# Mutating a minibinder against a DUF1569 protein

The target is a DUF1569 domain-containing protein from Mucilaginibacter.

Target sequence: MELITDKLIADQLINRINLLQQDTKPQWGKMNVYQMLKHLTMWEEMAMNKTLYKQAFLGRLIGKFALKDMLKEGPLKQSMPTVPSFKMSGDGDIGPEKSKLIDLIKAHIDYPKGFLHPFFGKLTAEEASRMAYKHADHHLHQFGV

Starting binder: MSRAERIRRARRAARAFVKLERLLIEQGEYAEAALADSALDMVLNRLYEETGGAKSVAELRAEVLAQVGPGDLPDLRELRDDFSAVF

Computed backbone of the complex, before any changes:
């Protein structure tokens, strides 16, 4: 059970992030690497309470059960529930996006906390850190790293 | 719970998500409809696993869509209960 707050785990994720290149292609899905980095950054911004969301209706109905399933051992499946406001568009230089994400991961290590996810609902600090790892690992695998 | 019961509840949840998605689209609630579609994918993947891959996820989706009639309404309490039982 991996937590992003584990220094060894976080360092491994940071090393994998640093392997990404501007022209790295996804193995599945439609995001480009710039969009994927922004997508991971949005998770960390929520986890660090830099952005706040209200829970969607369907999330209030089934979100906690979906979270329980997502936290089971093993990698996330290729299809995941996401709110439309988390879908990324555009293109850009990945250097600054890597730096921003790495800084957020380091801040997460130092100040783990819970937050309200717009689909899953309230996450404890431990749940947030477990999901942060699983979410990052899933998308890094999506990009071959 | 038995595999057969999990499959039955998963199929019923899938039908309810199809009904919910159609209703939300009719109401112009496109963001919530997209969430219902994502949840439908979760359930169809679970059906794929529980049935040992006998049908593809696409085939399972087509089967569920065929079982939902125009104007059918979701039972949200039943959906929550079925989802929680499967997940």
């Amino acid at each position: 059970m991996e937590l992003i707050t584990d220094k060894l785990i976080a360092d491994q994720l940071i090393n994998r992030i640093n392997l990404l290149q501007q022209d790295t292609k996804p193995q599945w899905g439609k995001m480009n690497v710039y969009q994927m980095l922004k997508h991971l950054t949005m998770w960390e911004e929520m986890a660090m309470n830099k952005t706040l969301y209200k829970q969607a209706f369907l999330g209030r109905l089934i979100g906690k059960f979906a979270l329980k399933d997502m936290l089971k051992e093993g990698p996330l499946k290729q299809s995941m529930p996401t709110v439309p406001s988390f879908k990324m568009s555009g293109d850009g230089d990945i250097g600054p996006e890597k730096s921003k994400l790495i800084d957020l991961i380091k801040a997460h290590i130092d100040y783990p906390k819970g937050f309200l996810h717009p689909f899953f609902g309230k996450l404890t600090a431990e749940e947030a850190s477990r999901m942060a790892y699983k979410h990052a690992d899933h998308h890094l695998h999506q990009f071959g790293v | 719970m038995s595999r057969a019961e999990r499959i039955r509840r998963a199929r019923r949840a899938a039908r309810a998500f199809v009904k919910l998605e159609r209703l939300l689209i009719e109401q112009g609630e496109y963001a919530e409809a997209a969430l219902a579609d994502s949840a439908l994918d979760m359930v169809l993947n679970r059906l794929y696993e529980e049935t040992g891959g006998a049908k593809s996820v696409a085939e399972l989706r087509a089967e569920v869509l065929a079982q939902v009639g125009p104007g059918d309404l979701p039972d949200l309490r039943e959906l929550r209960d079925d989802f929680s039982a499967v997940f």

All structures and changes in binding here come from prediction, not measurement.

## Binder helix 4 and the polar edge

Is this binder improved by R80->V + F83->V?

Result: It appears not; predicted binding worsens sharply. In the parent, the best design so far, helix 4 lays R80 against target L61 and F83 against target I62, F65 and A66. The variant has no reliable docking arrangement, perhaps because valines are too short to cover this hydrophobic surface.

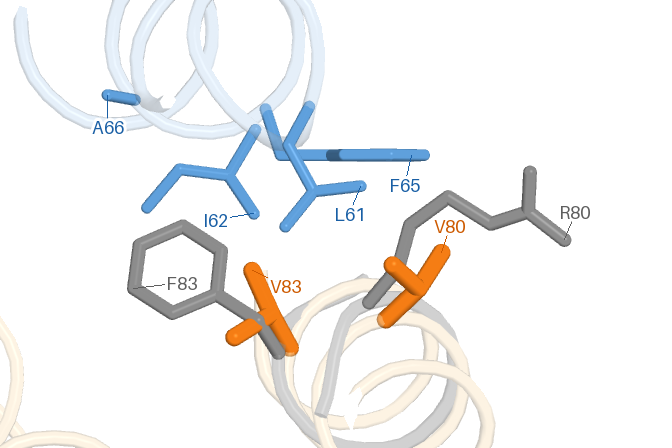
R80->V and F83->V beside target L61, I62, F65 and A66, with old side chains gray, new ones orange and target residues blue. Here and below, any dashes link polar atoms that lie close in one sampled model; some don't hold up in repeat predictions, and the text doesn't count them.

Does L20->I + N45->T damage the interface?

Result: Yes, binding likely suffers. Binder L20 in helix 1 only grazes target L58, while N45 in helix 2 hydrogen-bonds to target S79. The variant cannot be placed with confidence. Both new residues are beta-branched, which may disfavor the helices, and threonine may fall short of S79.

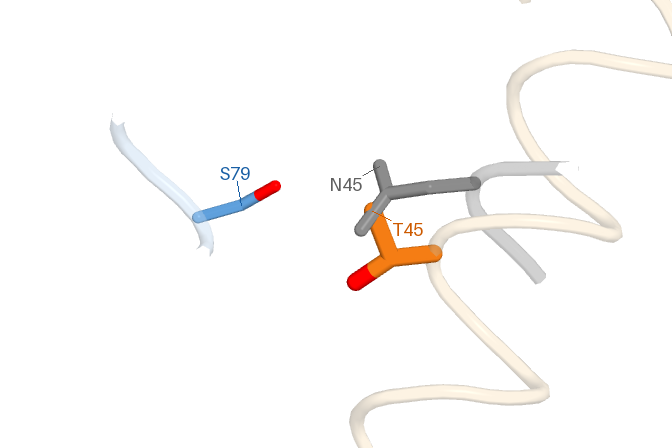
N45->T beside target S79.

What happens to binding in the A14->L + A31->E + F87->V variant?

Result: It likely stays put. Binder position 14 makes no lasting contact either way, and E31 rests on target P84, which alanine only brushed. At the binder's tail, V87 still meets target D69, adds F65 and shifts its backbone hydrogen bond from K68 to K72. The tail seems not to need an aromatic ring.

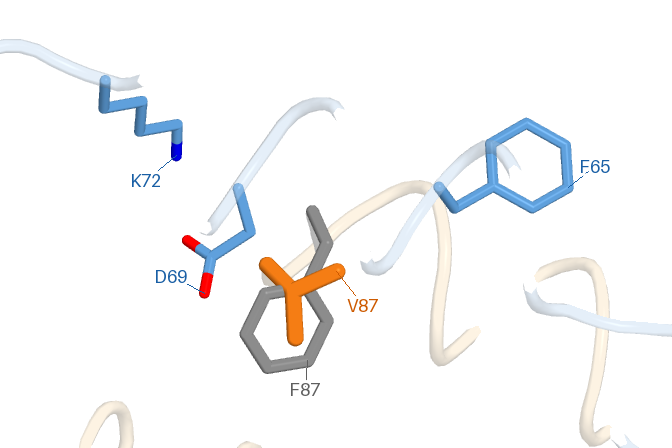
F87->V beside target F65, D69 and K72.

Is binding lower or higher after N45->E?

Result: Neither; it is predicted to be essentially the same. Glutamate keeps the hydrogen bond to target S79 and also leans against that residue, so either polar side chain seems to serve. The starting design remains the parent.

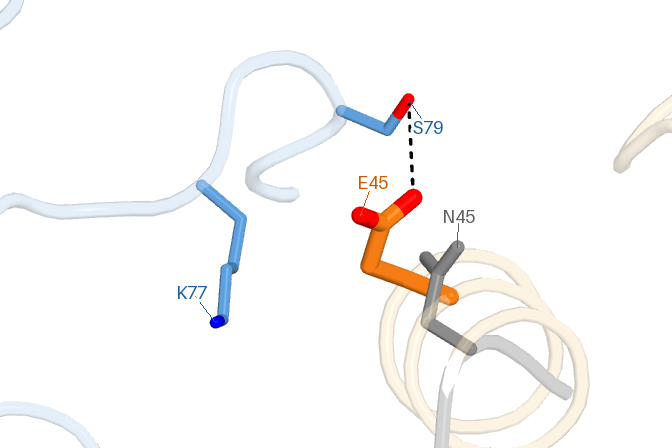
N45->E beside target K77 and S79.

## Around the target's helical face

Is this binder improved by F17->M + R46->Y + F83->W?

Result: It appears not; predicted binding falls steeply. Binder F17 originally covers target L58 and I62, and R46 sits near the like-charged target K72. Tyrosine removes that charge, yet no dependable complex emerges. Tryptophan may be too bulky for the site F83 fills, though the three effects cannot be separated.

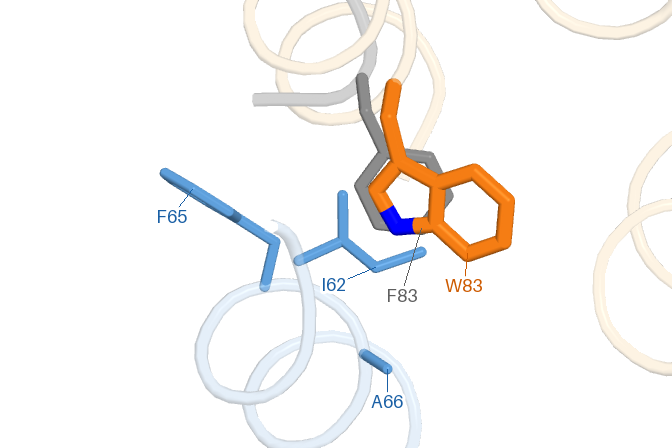
F83->W beside target I62, F65 and A66.

Would you be able to tell me whether A34->N + M42->V + L79->M damages the interface?

Result: Yes, binding likely suffers badly. In the parent, A34 touches target P84, M42 spans target A66, M70 and P81, and L79 skims target L61. The variant's placement is uncertain. Valine lacks methionine's reach, and asparagine puts a polar group against a proline ring; either could be costly.

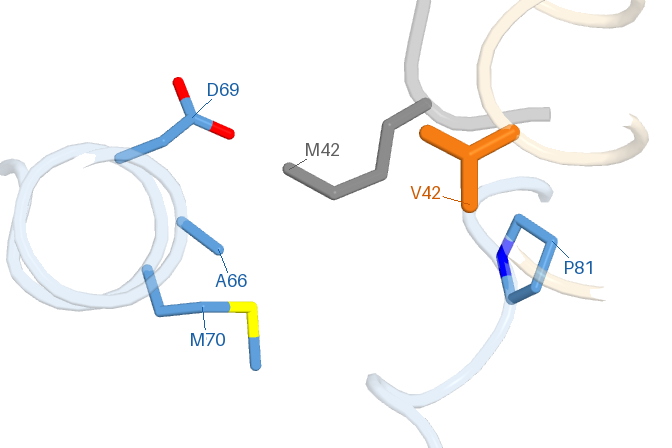
M42->V beside target A66, D69, M70 and P81.

What happens to binding in the L20->V + L79->V + F87->Y variant?

Result: It likely goes far down, with no trustworthy bound structure. The binder's leucines only lightly touch target L58 and L61, so lost contacts explain little. Valines might weaken the binder's own helical core, or the new hydroxyl might sit poorly where F87 meets target D69.

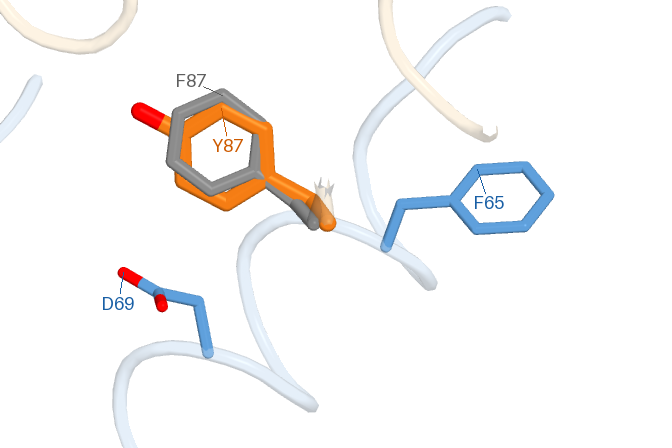
F87->Y beside target F65 and D69.

Is binding lower or higher after E32->D + D41->S + E49->K?

Result: Lower, by prediction, and the docking becomes uncertain. In the parent's helix 2, E32 hydrogen-bonds to the backbone of target F57 and L58, D41 grazes target S79, and E49 forms a salt bridge with target K77. Aspartate may not reach that backbone, and lysine could repel K77. The parent is still the starting design.

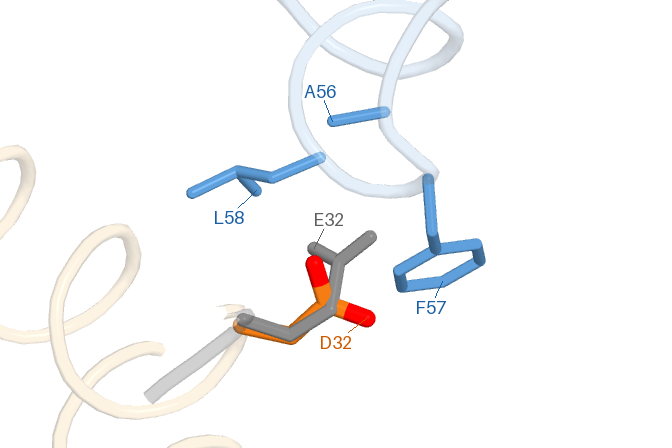
E32->D beside target A56, F57 and L58.

## The middle of binder helix 2

Is this binder improved by A39->V?

Result: It appears so; predicted binding rises. Alanine only brushes target L58 and I62, whereas valine nestles against L58 and F119, probably filling a hydrophobic gap. Binder L35 now also meets L58, and M42 and N45 reach target Q78. The gain comes despite losing the E49 salt bridge and the E32 hydrogen bond to L58. This variant becomes the parent.

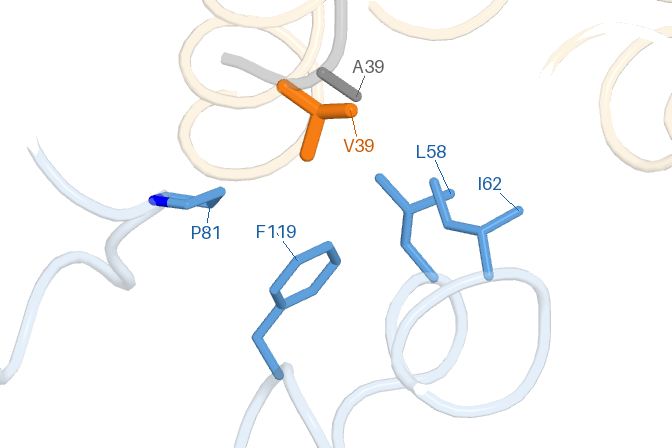
A39->V beside target L58, I62, P81 and F119.

Does V39->S + M42->R damage the interface?

Result: Yes, binding likely suffers. Small, polar serine keeps only a faint touch on target L58 and F119. Arginine stays against target P81 and forms a salt bridge with D69, but gives up methionine's contacts with A66, M70 and Q78. The ion pair apparently cannot repay the lost nonpolar contact.

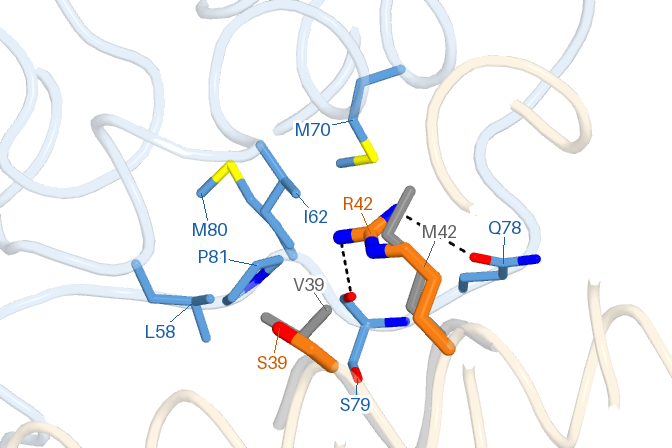
V39->S and M42->R beside target L58, I62, M70, Q78, S79, M80 and P81.

What happens to binding in the L35->M + M42->W + F83->M variant?

Result: It likely goes down a long way. Binder M35 trades target V83 for A56. W42 hydrogen-bonds to target D69 but leaves M70 and Q78, and M83 holds target I62 while losing F65 and A66. All three remain hydrophobic, which suggests that shape matters too. The A39->V design stays the parent.

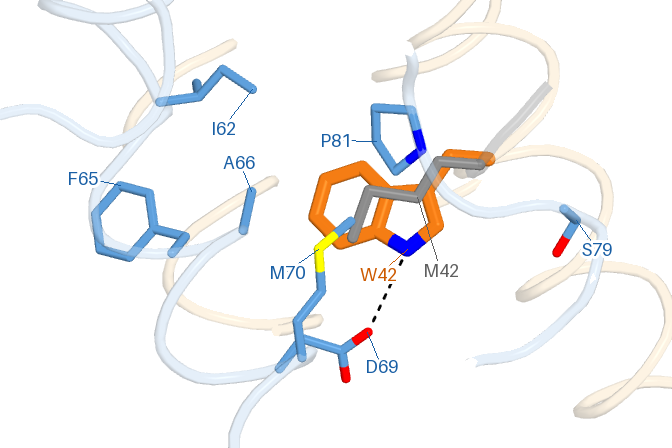
M42->W beside target I62, F65, A66, D69, M70, S79 and P81.

## Binder helix 1 and the interface rim

Is binding lower or higher after F17->L + L24->F + E78->Q?

Result: Higher, according to the prediction. Binder L17 keeps target L58 but lets go of I62, while F24 reaches target F57, with which leucine had no stable contact. Binder position 78 stays off the interface. The new aromatic pairing is a plausible cause, though it is not tested alone. All three mutations carry forward.

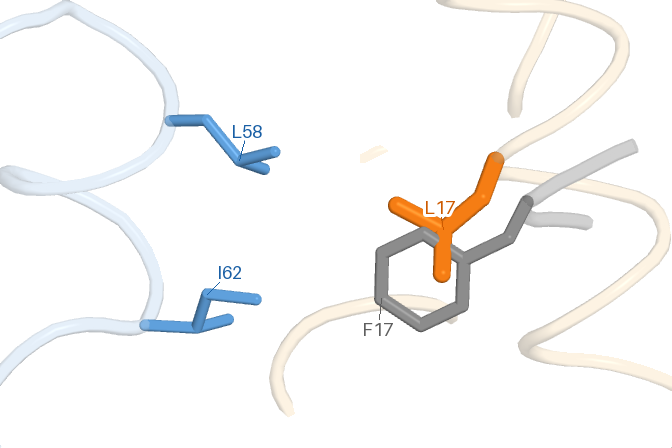
F17->L beside target L58 and I62.

Is this binder improved by N45->E + L73->K?

Result: It appears so; modelled binding strengthens. In this parent, N45 has no lasting contact, whereas E45 lies along target Q78 and S79 and hydrogen-bonds to both the side chain and backbone of S79. Binder position 73, in a loop, stays clear of the target. Since N45->E was neutral earlier, the gain may depend on the changed surroundings or on K73. Both join the parent.

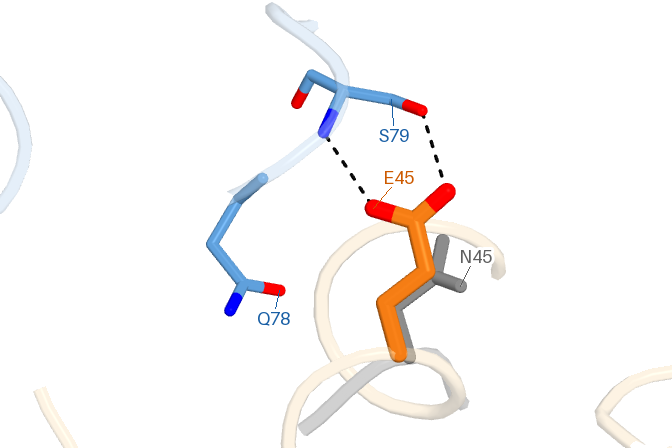
N45->E beside target Q78 and S79.

Would you be able to tell me whether A13->I + L23->F + V64->A damages the interface?

Result: No, it likely benefits binding. None of these binder positions, in helices 1 and 3, steadily touches the target before or after, and binder M42 and R80 lose target A66 and I62 respectively. The contacts do not explain the gain. This variant is the new parent.

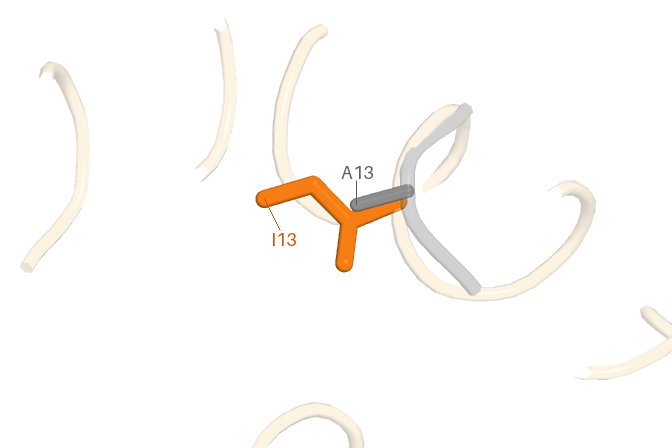
A13->I, with no target residue close enough to be drawn.

## Facing target F57 and the P81 loop

What happens to binding in the F24->L + S38->D variant?

Result: It likely goes down. Leucine at binder position 24 gives up target F57, and binder L17 slips off target L58. D38 keeps serine's hydrogen bond to the backbone of target T82 and adds contact with P81. The decline fits a useful role for the F24 ring, though the new charge could also be costly.

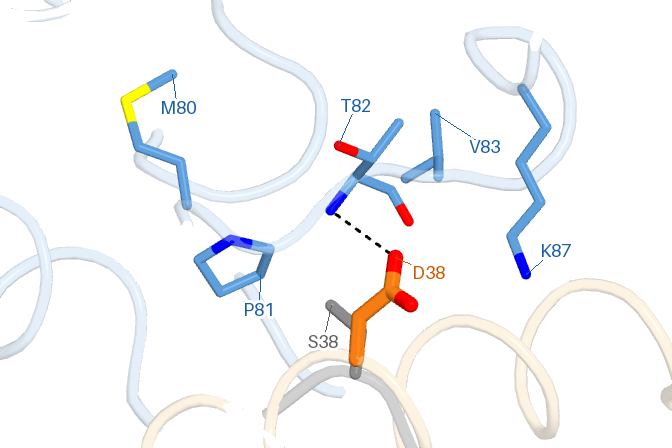
S38->D beside target M80, P81, T82, V83 and K87.

Is binding lower or higher after L35->N + M42->L?

Result: Much lower, as modelled. Of the target's L58, V83 and F119, polar N35 retains only F119. L42 keeps target M70 but loses Q78 and P81, and binder A31, A34 and S38 lose their contacts with target P84 and T82. Helix 2 seems to loosen its hold on this loop, and neither mutation is kept.

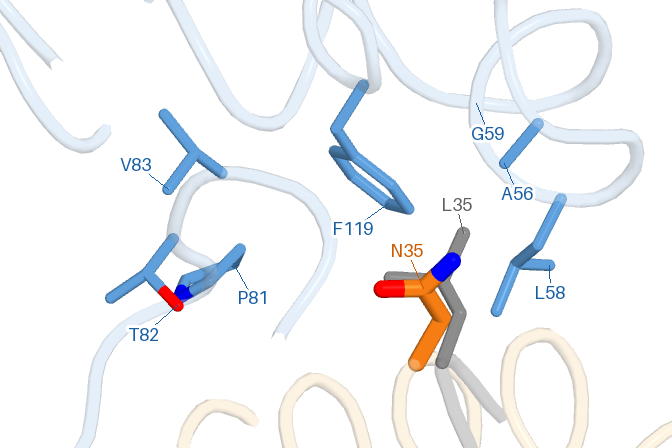
L35->N beside target A56, L58, G59, P81, T82, V83 and F119.

## The whole interface

The best design carries A13->I + F17->L + L23->F + L24->F + A39->V + N45->E + V64->A + L73->K + E78->Q. It is predicted to bind far better than the start, with a confidently modelled interface.

Final binder: MSRAERIRRARRIARALVKLERFFIEQGEYAEAALADSVLDMVLERLYEETGGAKSVAELRAEALAQVGPGDKPDLRQLRDDFSAVF

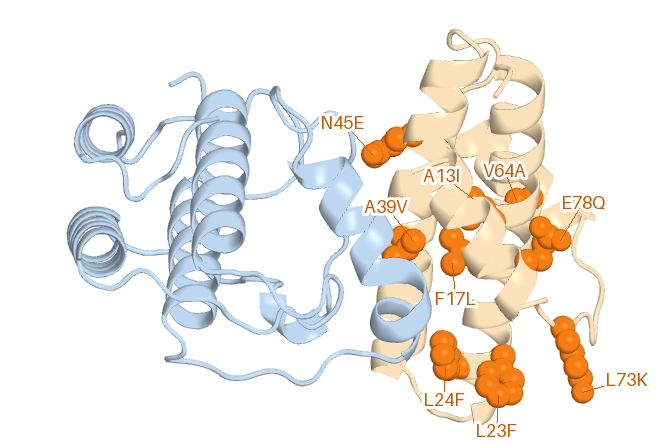
The final complex, with the target pale blue, the binder pale orange and side chains that differ from the start as orange spheres.

The predictions favor a closely fitted hydrophobic center on binder helix 2: leucine at 35 and valine at 39 against target L58 and F119, and flexible methionine at 42 against target M70 and P81. They also favor phenylalanine at binder position 83, over target I62, F65 and A66, and at 24, beside target F57. Only valine 39 shows its benefit as a lone mutation.

At the edges, the favored design uses polar side chains: binder E32 reaches the backbone of target F57, S38 the backbone of target T82, and E45 target S79, while R46 pairs with target D69.

The predictions argue against polar residues at binder positions 35 and 39, and against trading nonpolar contact for a salt bridge or hydrogen bond. Every variant that replaces binder L35, M42 or F83 fares worse, even with another hydrophobic residue, although each also carries other mutations.